Editing an antibody Fv against a bacterial protein-glutamate O-methyltransferase

The surface that this antibody Fv covers on a bacterial protein-glutamate O-methyltransferase consists of one face of a helix and a short loop with its helical flanks. Every statement about binding rests on computed structures and outcomes, with no measurement behind it.

Target sequence: MISAVRMFSNNFTSAQNQQRQDMINQRYNEIYSHELAHQRAGGSLAGGIVIERDANGIPVGGHVPIKMPALDKNNPDKTIKDANTVISSAMAPSDPSDQDYKVANQARSIKSQAEAYKNTHPEVGQKLDVRG

Starting Fv: VH: EVQLQESGPSLVKPSQTLSLTCSVTGDSESSRRVSWIRKFPGNKLEYMGYITYKGFTRYHPSLKSRISITRDTSKNQYYLQLNSVTTEDTATYYCASKGLAVWGAGTTVTVSS VL: DIVLTQSPATLSVTPGDSVSLSCRASQSIVFNLHWYQQKSHESPRLLIKYAKTLVSGIPSRFSGSGSGTDFTLSINSVETEDFGMYFCQQSLQAPVTFGGGTKLEIK

In silico complex, binder last:
């Protein structure tokens, strides 16, 4: 019988197991809270929260997919609005990551493109002349 | 052991610039993000902003035109500069790290003519 | 900004009493609420993180509960060393905000 080897190789004390679980729960809470801030601010542009886990199931990261707008020359105001939403989403957490800053900067660039397009292309619709 | 210590003047005149230093000792996690918080005489706490180990800053919107947070990584020191102060900036100023789990002792700054 | 409203503003008790301090958020912060104690001439001390998790080294007479918008810090059998200010703080969204505080004082 090799029961002592099995006991020693596979088990921690009850206190050690609780400490490990508390660390896992803390990691989960930190990750989830960060991603929740992105999701809430991203509104309809944001997807579901994804928790990234290692091979042991321990949370190691997370993300929220966000729909980055492209310049819509037929509706540049919507591009500006959606870009502002992406900026707000990326910067919503109290502790934005380096990637979050990159996403915000991408959205700022798209916003600038849409604003520049508006400046060189006056309003559509209200300026159409209808003969009749 | 992470320790933070604020230093700077205790009295500043209105319209001047308030300059404070936070000295940090401890591991690299304590320097990933250093925040500045202040407590007004009525016990109201205000989160002022932070700087990260990569130099990214974020400031409370109400302070954005007047505040600067900088660092010197070789000295592990972090600096708060608040321009154009008024008596309403009288407060105890703290720096903090590790997600506000660790705070400095605080330094009281009075803005008075 | 997410506004945190603490009540009561002042709570006068005798050592040995059990007390509850309230923090209400203006919108859901799920479990992203943290509790601090600040005694006279000291810096804030983190007691409870994520609504319910007791920080290592904090006496077990402190506990936290709640989620969403309504949160409670409970002190079972107040000790003389517990008198001081208590603040809640949310970490879900920027800017980080604090409650106005509850003063726990001796009756």
């Amino acid at each position: 019988m090799i029961s002592a080897v099995r006991m020693f190789s596979n088990n921690f004390t009850s206190a050690q197991n609780q400490q490990r679980q508390d660390m896992i729960n803390q990691r989960y809470n930190e990750i989830y809270s960060h991603e929740l801030a992105h999701q809430r601010a991203g509104g309809s542009l944001a997807g579901g929260i994804v928790i990234e886990r290692d091979a042991n199931g321990i949370p190691v990261g997370g993300h929220v997919p966000i729909k980055m707008p492209a310049l819509d020359k037929n509706n540049p105001d919507k591009t500006i609005k959606d870009a502002n939403t992406v900026i707000s989403s990326a910067m919503a957490p109290s502790d934005p990551s380096d990637q979050d800053y990159k996403v915000a900067n991408q959205a700022r660039s798209i916003k600038s493109q849409a604003e520049a397009y508006k400046n060189t292309h006056p309003e559509v619709g209200q300026k159409l002349d209808v003969r009749g | 052991e992470v320790q933070l210590q604020e230093s700077g003047p205790s009295l500043v005149k209105p319209s001047q610039t308030l300059s404070l230093t936070c000295s940090v000792t401890g591991d690299s996690e304590s320097s990933r993000r250093v925040s500045w918080i202040r407590k007004f005489p009525g016990n109201k706490l205000e989160y002022m902003g932070y700087i990260t180990y990569k130099g990214f800053t974020r400031y409370h919107p109400s302070l954005k035109s007047r505040i600067s947070i900088t660092r010197d990584t070789s000295k592990n020191q972090y600096y708060l500069q608040l321009n154009s102060v008024t008596t309403e900036d009288t407060a105890t100023y703290y720096c903090a790290s590790k997600g506000l789990a660790v705070w400095g002792a605080g330094t009281t700054v009075t803005v008075s003519s | 900004d997410i506004v945190l409203t603490q009540s009561p503003a002042t709570l006068s008790v005798t050592p040995g009493d059990s007390v509850s301090l309230s923090c209400r958020a203006s919108q859901s912060i799920v479990f992203n609420l943290h509790w601090y104690q600040q005694k006279s001439h000291e810096s804030p001390r983190l007691l409870i993180k994520y609504a319910k998790t007791l920080v290592s080294g904090i006496p077990s007479r402190f506990s936290g509960s709640g989620s969403g918008t309504d949160f409670t810090l409970s002190i079972n059998s107040v000790e003389t060393e517990d008198f001081g200010m208590y603040f809640c703080q949310q970490s879900l969204q920027a800017p980080v905000t604090f409650g106005g505080g509850t003063k726990l004082e001796i009756k």

Binder residues carry H: for the heavy chain or L: for the light, and target residues carry no prefix. Numbering is sequential along each chain.

The first round changes H:phenylalanine 56 to proline and L:tyrosine 50 to phenylalanine, and the result scores below the starting design, which remains the template for further edits. The original rings rest against Tyr101 and Glu30, respectively. The variant cannot be placed reliably on the target, so its contacts offer no explanation.

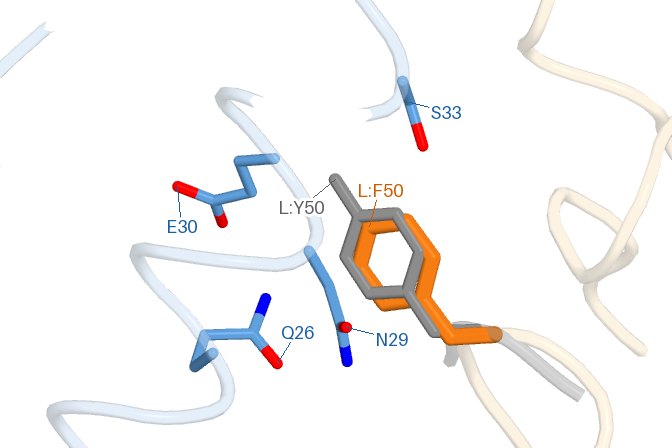
L:tyrosine 50 to phenylalanine near Gln26 and Glu30, with the old side chain gray, the new one orange and target residues blue. These views use one predicted model apiece and draw its polar contacts as dashes; the text follows the consensus of the predictions, so the two can differ.

Changing H:phenylalanine 56 to tryptophan is predicted to be advantageous. The larger ring keeps the contact with Tyr101 and also lies against Asp98, hydrogen-bonding to it as phenylalanine cannot. The backbone of H:Thr57 gains a hydrogen bond to Tyr101. This combination of aromatic surface and polar contact probably explains the gain, and the edit enters the template.

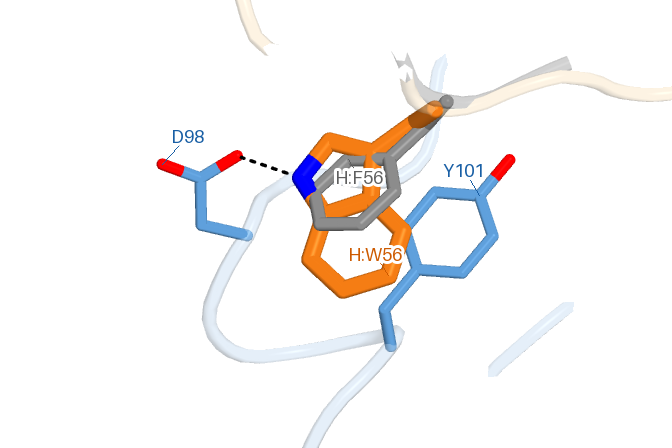
H:phenylalanine 56 to tryptophan, beside Asp98 and Tyr101.

The next round takes L:tyrosine 50 to glutamate and L:alanine 94 to leucine, making the design far less likely to bind, by the model. In the template, L:Tyr50 lies against Gln26 and Glu30, and L:Ala94 shares a backbone hydrogen bond with Ala92. Repulsion from Glu30 or crowding at the loop is plausible, but no dependable complex emerges to show either.

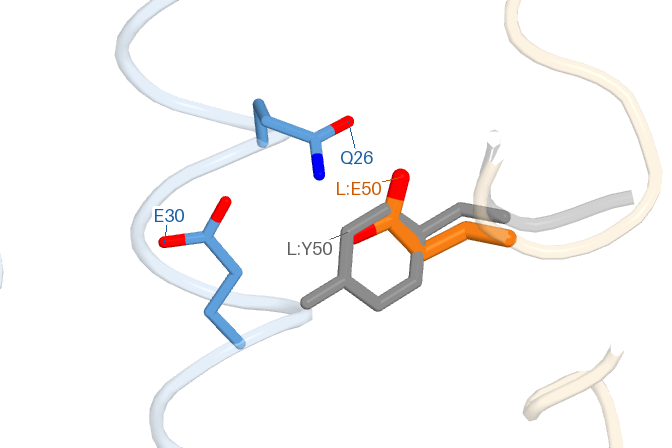
L:tyrosine 50 to glutamate, overlaid on the template's pose near Gln26 and Glu30.

Together, H:glycine 99 to lysine and L:leucine 92 to tyrosine are superior by the score, and both are kept. H:Lys99 only grazes Glu30, where glycine had no lasting contact. L:Tyr92 rests on Ala37, whereas leucine lay against Ser33. The ring may benefit from reaching farther along the helix, though neither edit is tested alone.

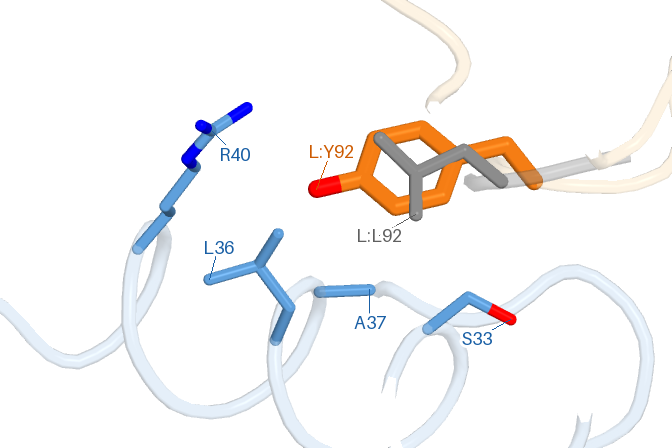
L:leucine 92 to tyrosine, with Ser33, Leu36, Ala37 and Arg40.

Taking L:serine 91 to tyrosine and L:valine 96 to isoleucine is predicted to be damaging. L:Tyr91 keeps the backbone hydrogen bond to Ser94 and adds contact with Asp95, while L:Ile96 presses on Ser94, which valine only brushed. Hydrogen bonds also appear from H:Tyr53 to Asp98 and between the backbones of L:Tyr92 and Ser94. These gains leave the decline unexplained.

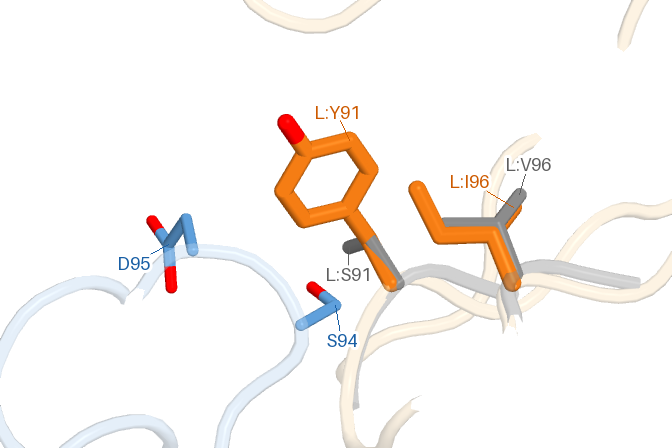
L:serine 91 to tyrosine and L:valine 96 to isoleucine, near Ser94 and Asp95.

With L:phenylalanine 31 to threonine and L:asparagine 32 to tyrosine, the score is far inferior. The edits remove a ring covering Asn29 and Ser33 and an amide hydrogen-bonded to Ser33. Tyrosine may be too bulky here, but the variant's placement is too uncertain to tell.

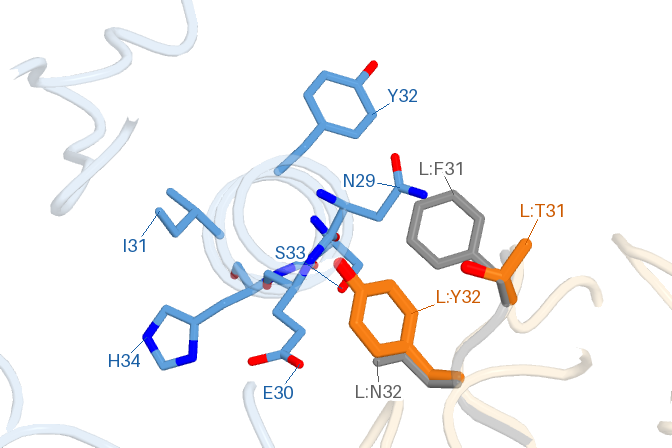
L:phenylalanine 31 to threonine and L:asparagine 32 to tyrosine, overlaid on the template's pose near Asn29, Tyr32 and Ser33.

Reverting H:tryptophan 56 to phenylalanine lowers the modelled likelihood of binding. Phenylalanine touches both Asp98 and Tyr101 but loses the hydrogen bond to Asp98, which supports the value of a polar group on this ring.

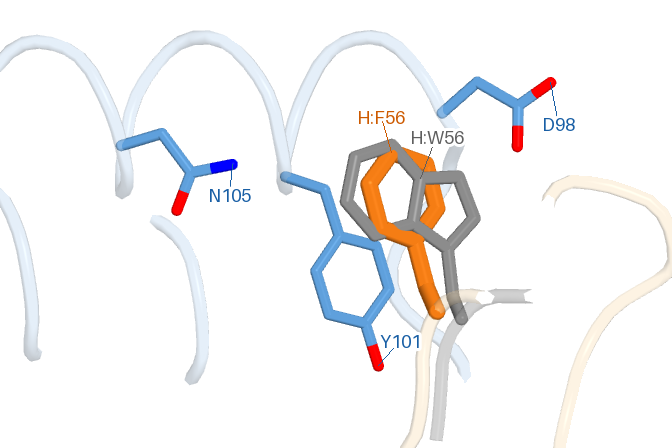
H:tryptophan 56 to phenylalanine, with Asp98, Tyr101 and Asn105.

A round combining L:tyrosine 50 to phenylalanine with L:tyrosine 92 to glutamate is predicted to be severely damaging. L:Phe50 retains contact with Glu30 and adds Gln26. L:Glu92, however, only skims the helix and loop, where tyrosine sat against Ala37. A charged group is probably a poor substitute for a ring on this partly nonpolar patch.

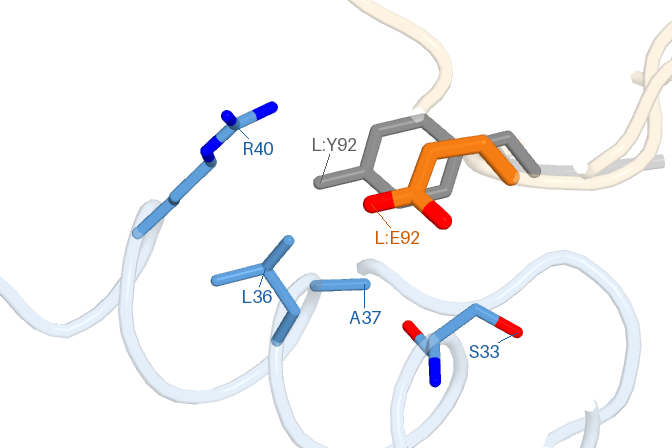
L:tyrosine 92 to glutamate, with Ser33, Leu36, Ala37 and Arg40.

Shortening L:valine 96 to alanine gives an inferior score. Both side chains make only marginal contact with Ser94, and H:Tyr53 gains a hydrogen bond to Asp98, so the interface does not account for the loss.

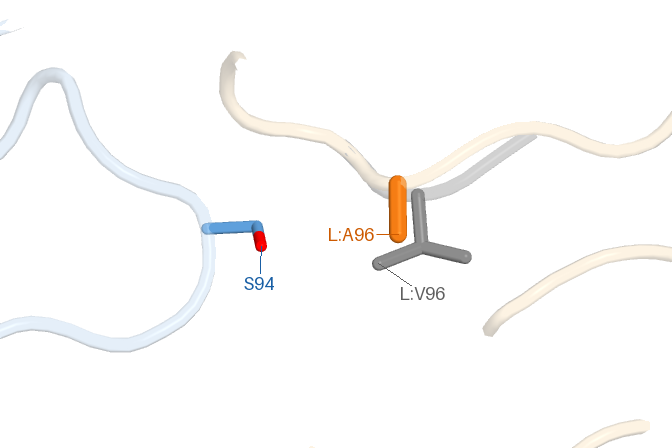
L:valine 96 to alanine, beside Ser94.

The pairing of H:tryptophan 56 to tyrosine and L:phenylalanine 31 to lysine is predicted to be tolerated, scoring about level with the template, which stays unchanged. H:Tyr56 lies against Asp98 and Tyr101 without tryptophan's hydrogen bond, and L:Lys31 gives up the contacts with Asn29 and Ser33. Neither that bond nor the L:Phe31 ring therefore seems indispensable.

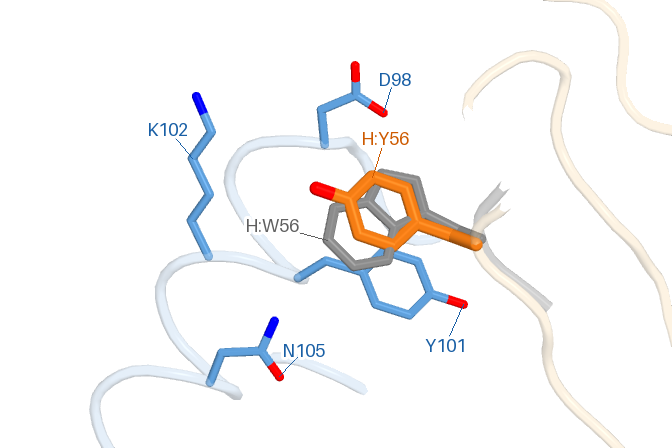
H:tryptophan 56 to tyrosine, near Asp98 and Tyr101.

Editing H:threonine 57 to leucine and L:serine 91 to glycine makes binding more likely, by the model, and gives a new template. Both positions keep their backbone hydrogen bonds, to Tyr101 and Ser94 respectively. The neighbouring L:Tyr92 gains contact with Leu36 and a backbone hydrogen bond with Ser94. Glycine may let the binder's loop settle more closely, although H:Leu57 could also contribute.

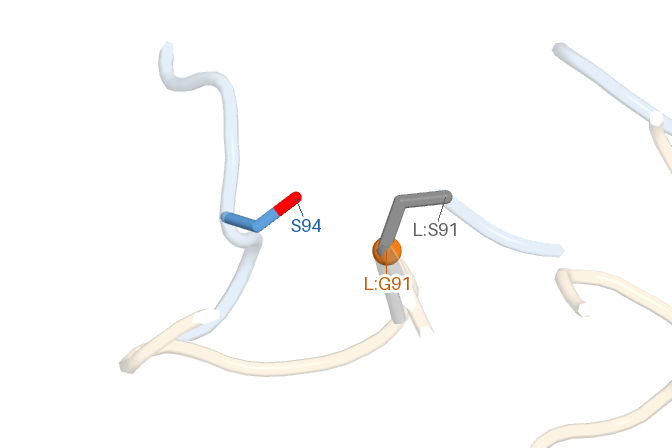
L:serine 91 to glycine, beside Ser94.

The variant carrying L:serine 28 to alanine and L:valine 96 to aspartate is inferior by the score. L:Ala28, like serine, scarcely reaches Arg40. L:Asp96 turns a faint contact with Ser94 into a hydrogen bond, and H:Lys99 gains a salt bridge with Asp95. The cost of partly burying a carboxylate may outweigh both.

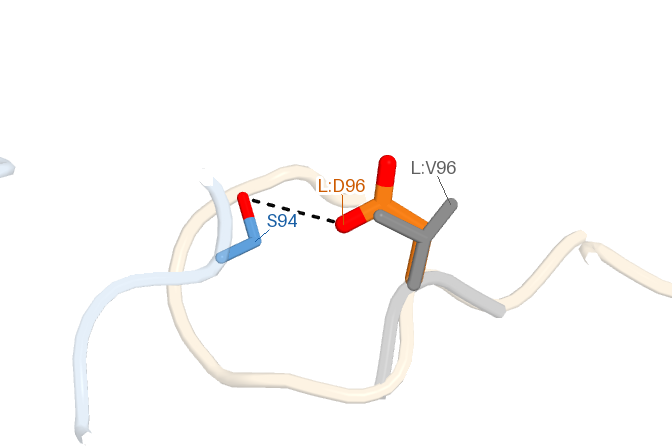
L:valine 96 to aspartate, beside Ser94.

Changing L:tyrosine 50 to aspartate and L:tyrosine 92 to phenylalanine is predicted to be damaging. L:Asp50 hydrogen-bonds to Gln26 but puts a negative charge near Glu30, where the ring used to rest. L:Phe92 keeps the helix contacts and adds Arg40, yet loses the backbone bond with Ser94. Either drawback could outweigh the new hydrogen bonds from L:Ser28 and L:Gln93 to Arg40.

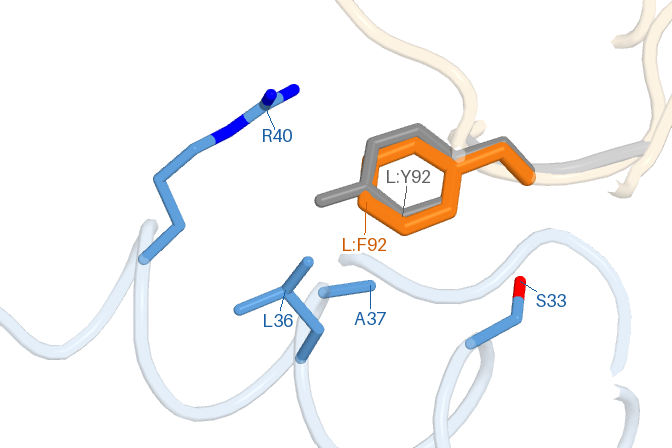
L:tyrosine 92 to phenylalanine, with Ser33, Leu36, Ala37 and Arg40.

After L:tyrosine 50 to leucine and L:glycine 91 to histidine, the model finds binding much less likely. L:Leu50 touches Gln26 as well as Glu30, L:His91 adds packing and another hydrogen bond at Ser94, and H:Lys99 pairs with Asp95. However, L:Thr53 loses its packing against Gln26, and L:Tyr92 its contact with Leu36, suggesting that the light chain sits less well on the helix.

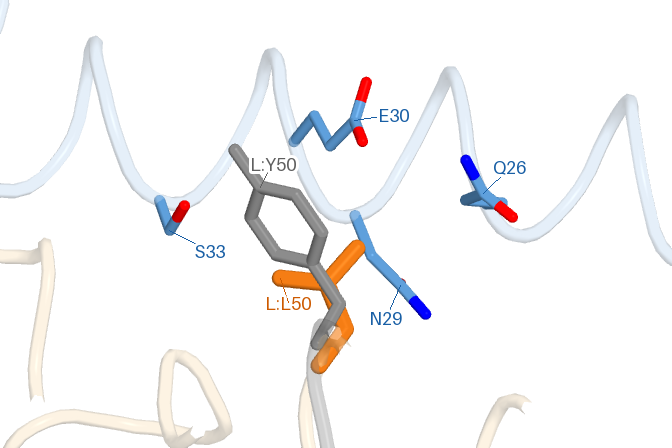
L:tyrosine 50 to leucine, near Gln26 and Glu30.

The single edit of L:threonine 53 to arginine is neutral by the score and is not carried forward. Arginine still lies against Gln26 but lacks threonine's hydrogen bond to it, so that bond appears dispensable.

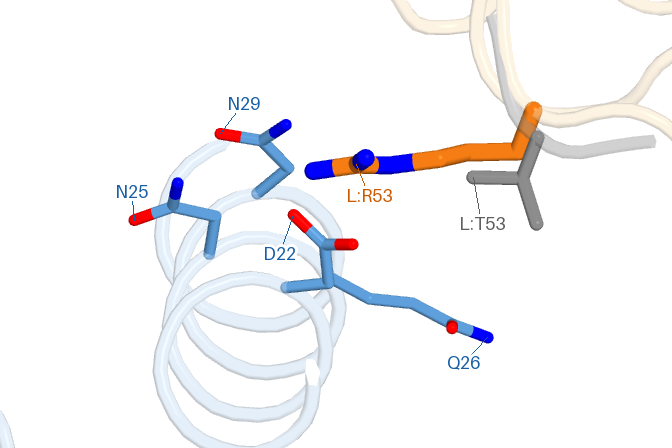
L:threonine 53 to arginine, with Asp22, Asn25, Gln26 and Asn29.

Taking H:lysine 99 to glutamine and L:glycine 91 to lysine yields a design inferior by the score. H:Gln99 trades a glancing contact with Glu30 for one with Asp95. L:Lys91 keeps its backbone bond to Ser94, but L:Tyr92 loses its own, and L:Thr53 no longer rests against Gln26. Bulk in place of L:Gly91 may be disturbing these contacts.

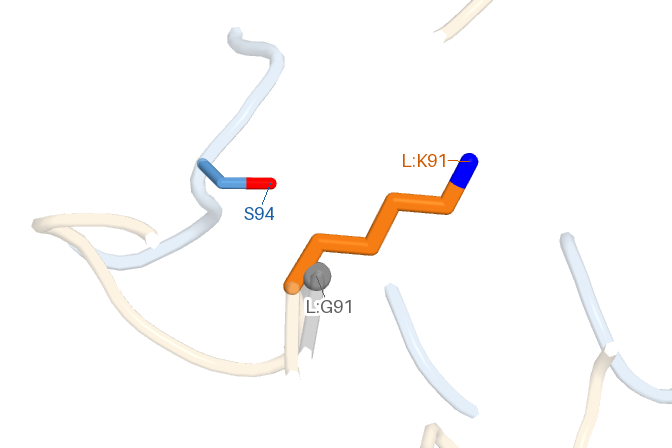
L:glycine 91 to lysine, beside Ser94.

The best design is thus the template from the eleventh round, carrying H:Trp56, H:Leu57, H:Lys99, L:Gly91 and L:Tyr92. It is far superior to the start by the score, and its interface is predicted with confidence.

Final Fv: VH: EVQLQESGPSLVKPSQTLSLTCSVTGDSESSRRVSWIRKFPGNKLEYMGYITYKGWLRYHPSLKSRISITRDTSKNQYYLQLNSVTTEDTATYYCASKKLAVWGAGTTVTVSS VL: DIVLTQSPATLSVTPGDSVSLSCRASQSIVFNLHWYQQKSHESPRLLIKYAKTLVSGIPSRFSGSGSGTDFTLSINSVETEDFGMYFCQQGYQAPVTFGGGTKLEIK

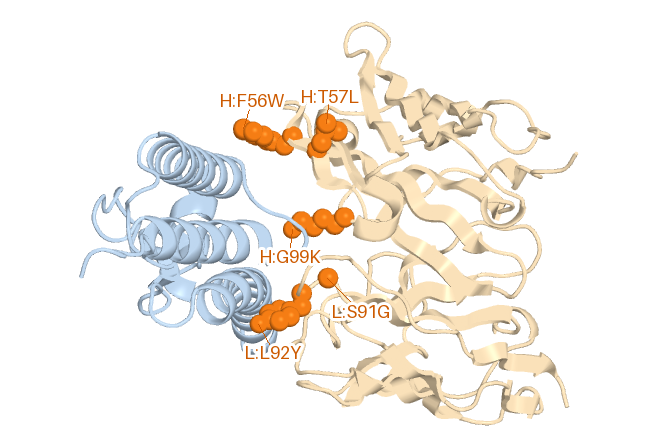
The final complex, with the target pale blue, the binder pale orange and side chains that differ from the start as orange spheres.

Against Asp98 and Tyr101, the predictions favor an aromatic residue with a polar group, best supported as H:Trp56. Around it, in contacts never tested by editing, H:Lys54 forms a salt bridge with Asp98, H:Tyr50 hydrogen-bonds to Tyr101, and H:Arg33 and H:Arg58 hold the backbone in and beside the target's loop. Along the helix, the predictions favor L:Tyr92 over Ser33, Leu36 and Ala37, L:Tyr50 against Glu30, and the compact, polar L:Asn32 at Ser33. At the loop, they favor the small L:Gly91 and L:Ala94, which bond through their backbones, and the modest nonpolar bulk of L:Val96.

The predictions disfavor acidic replacements for L:Tyr50, L:Tyr92 or L:Val96 and large ones for L:Gly91, although most of this light-chain evidence comes from paired edits. Added contacts alone are a poor guide on this surface, since several variants gain hydrogen bonds and are still predicted to be less likely to bind.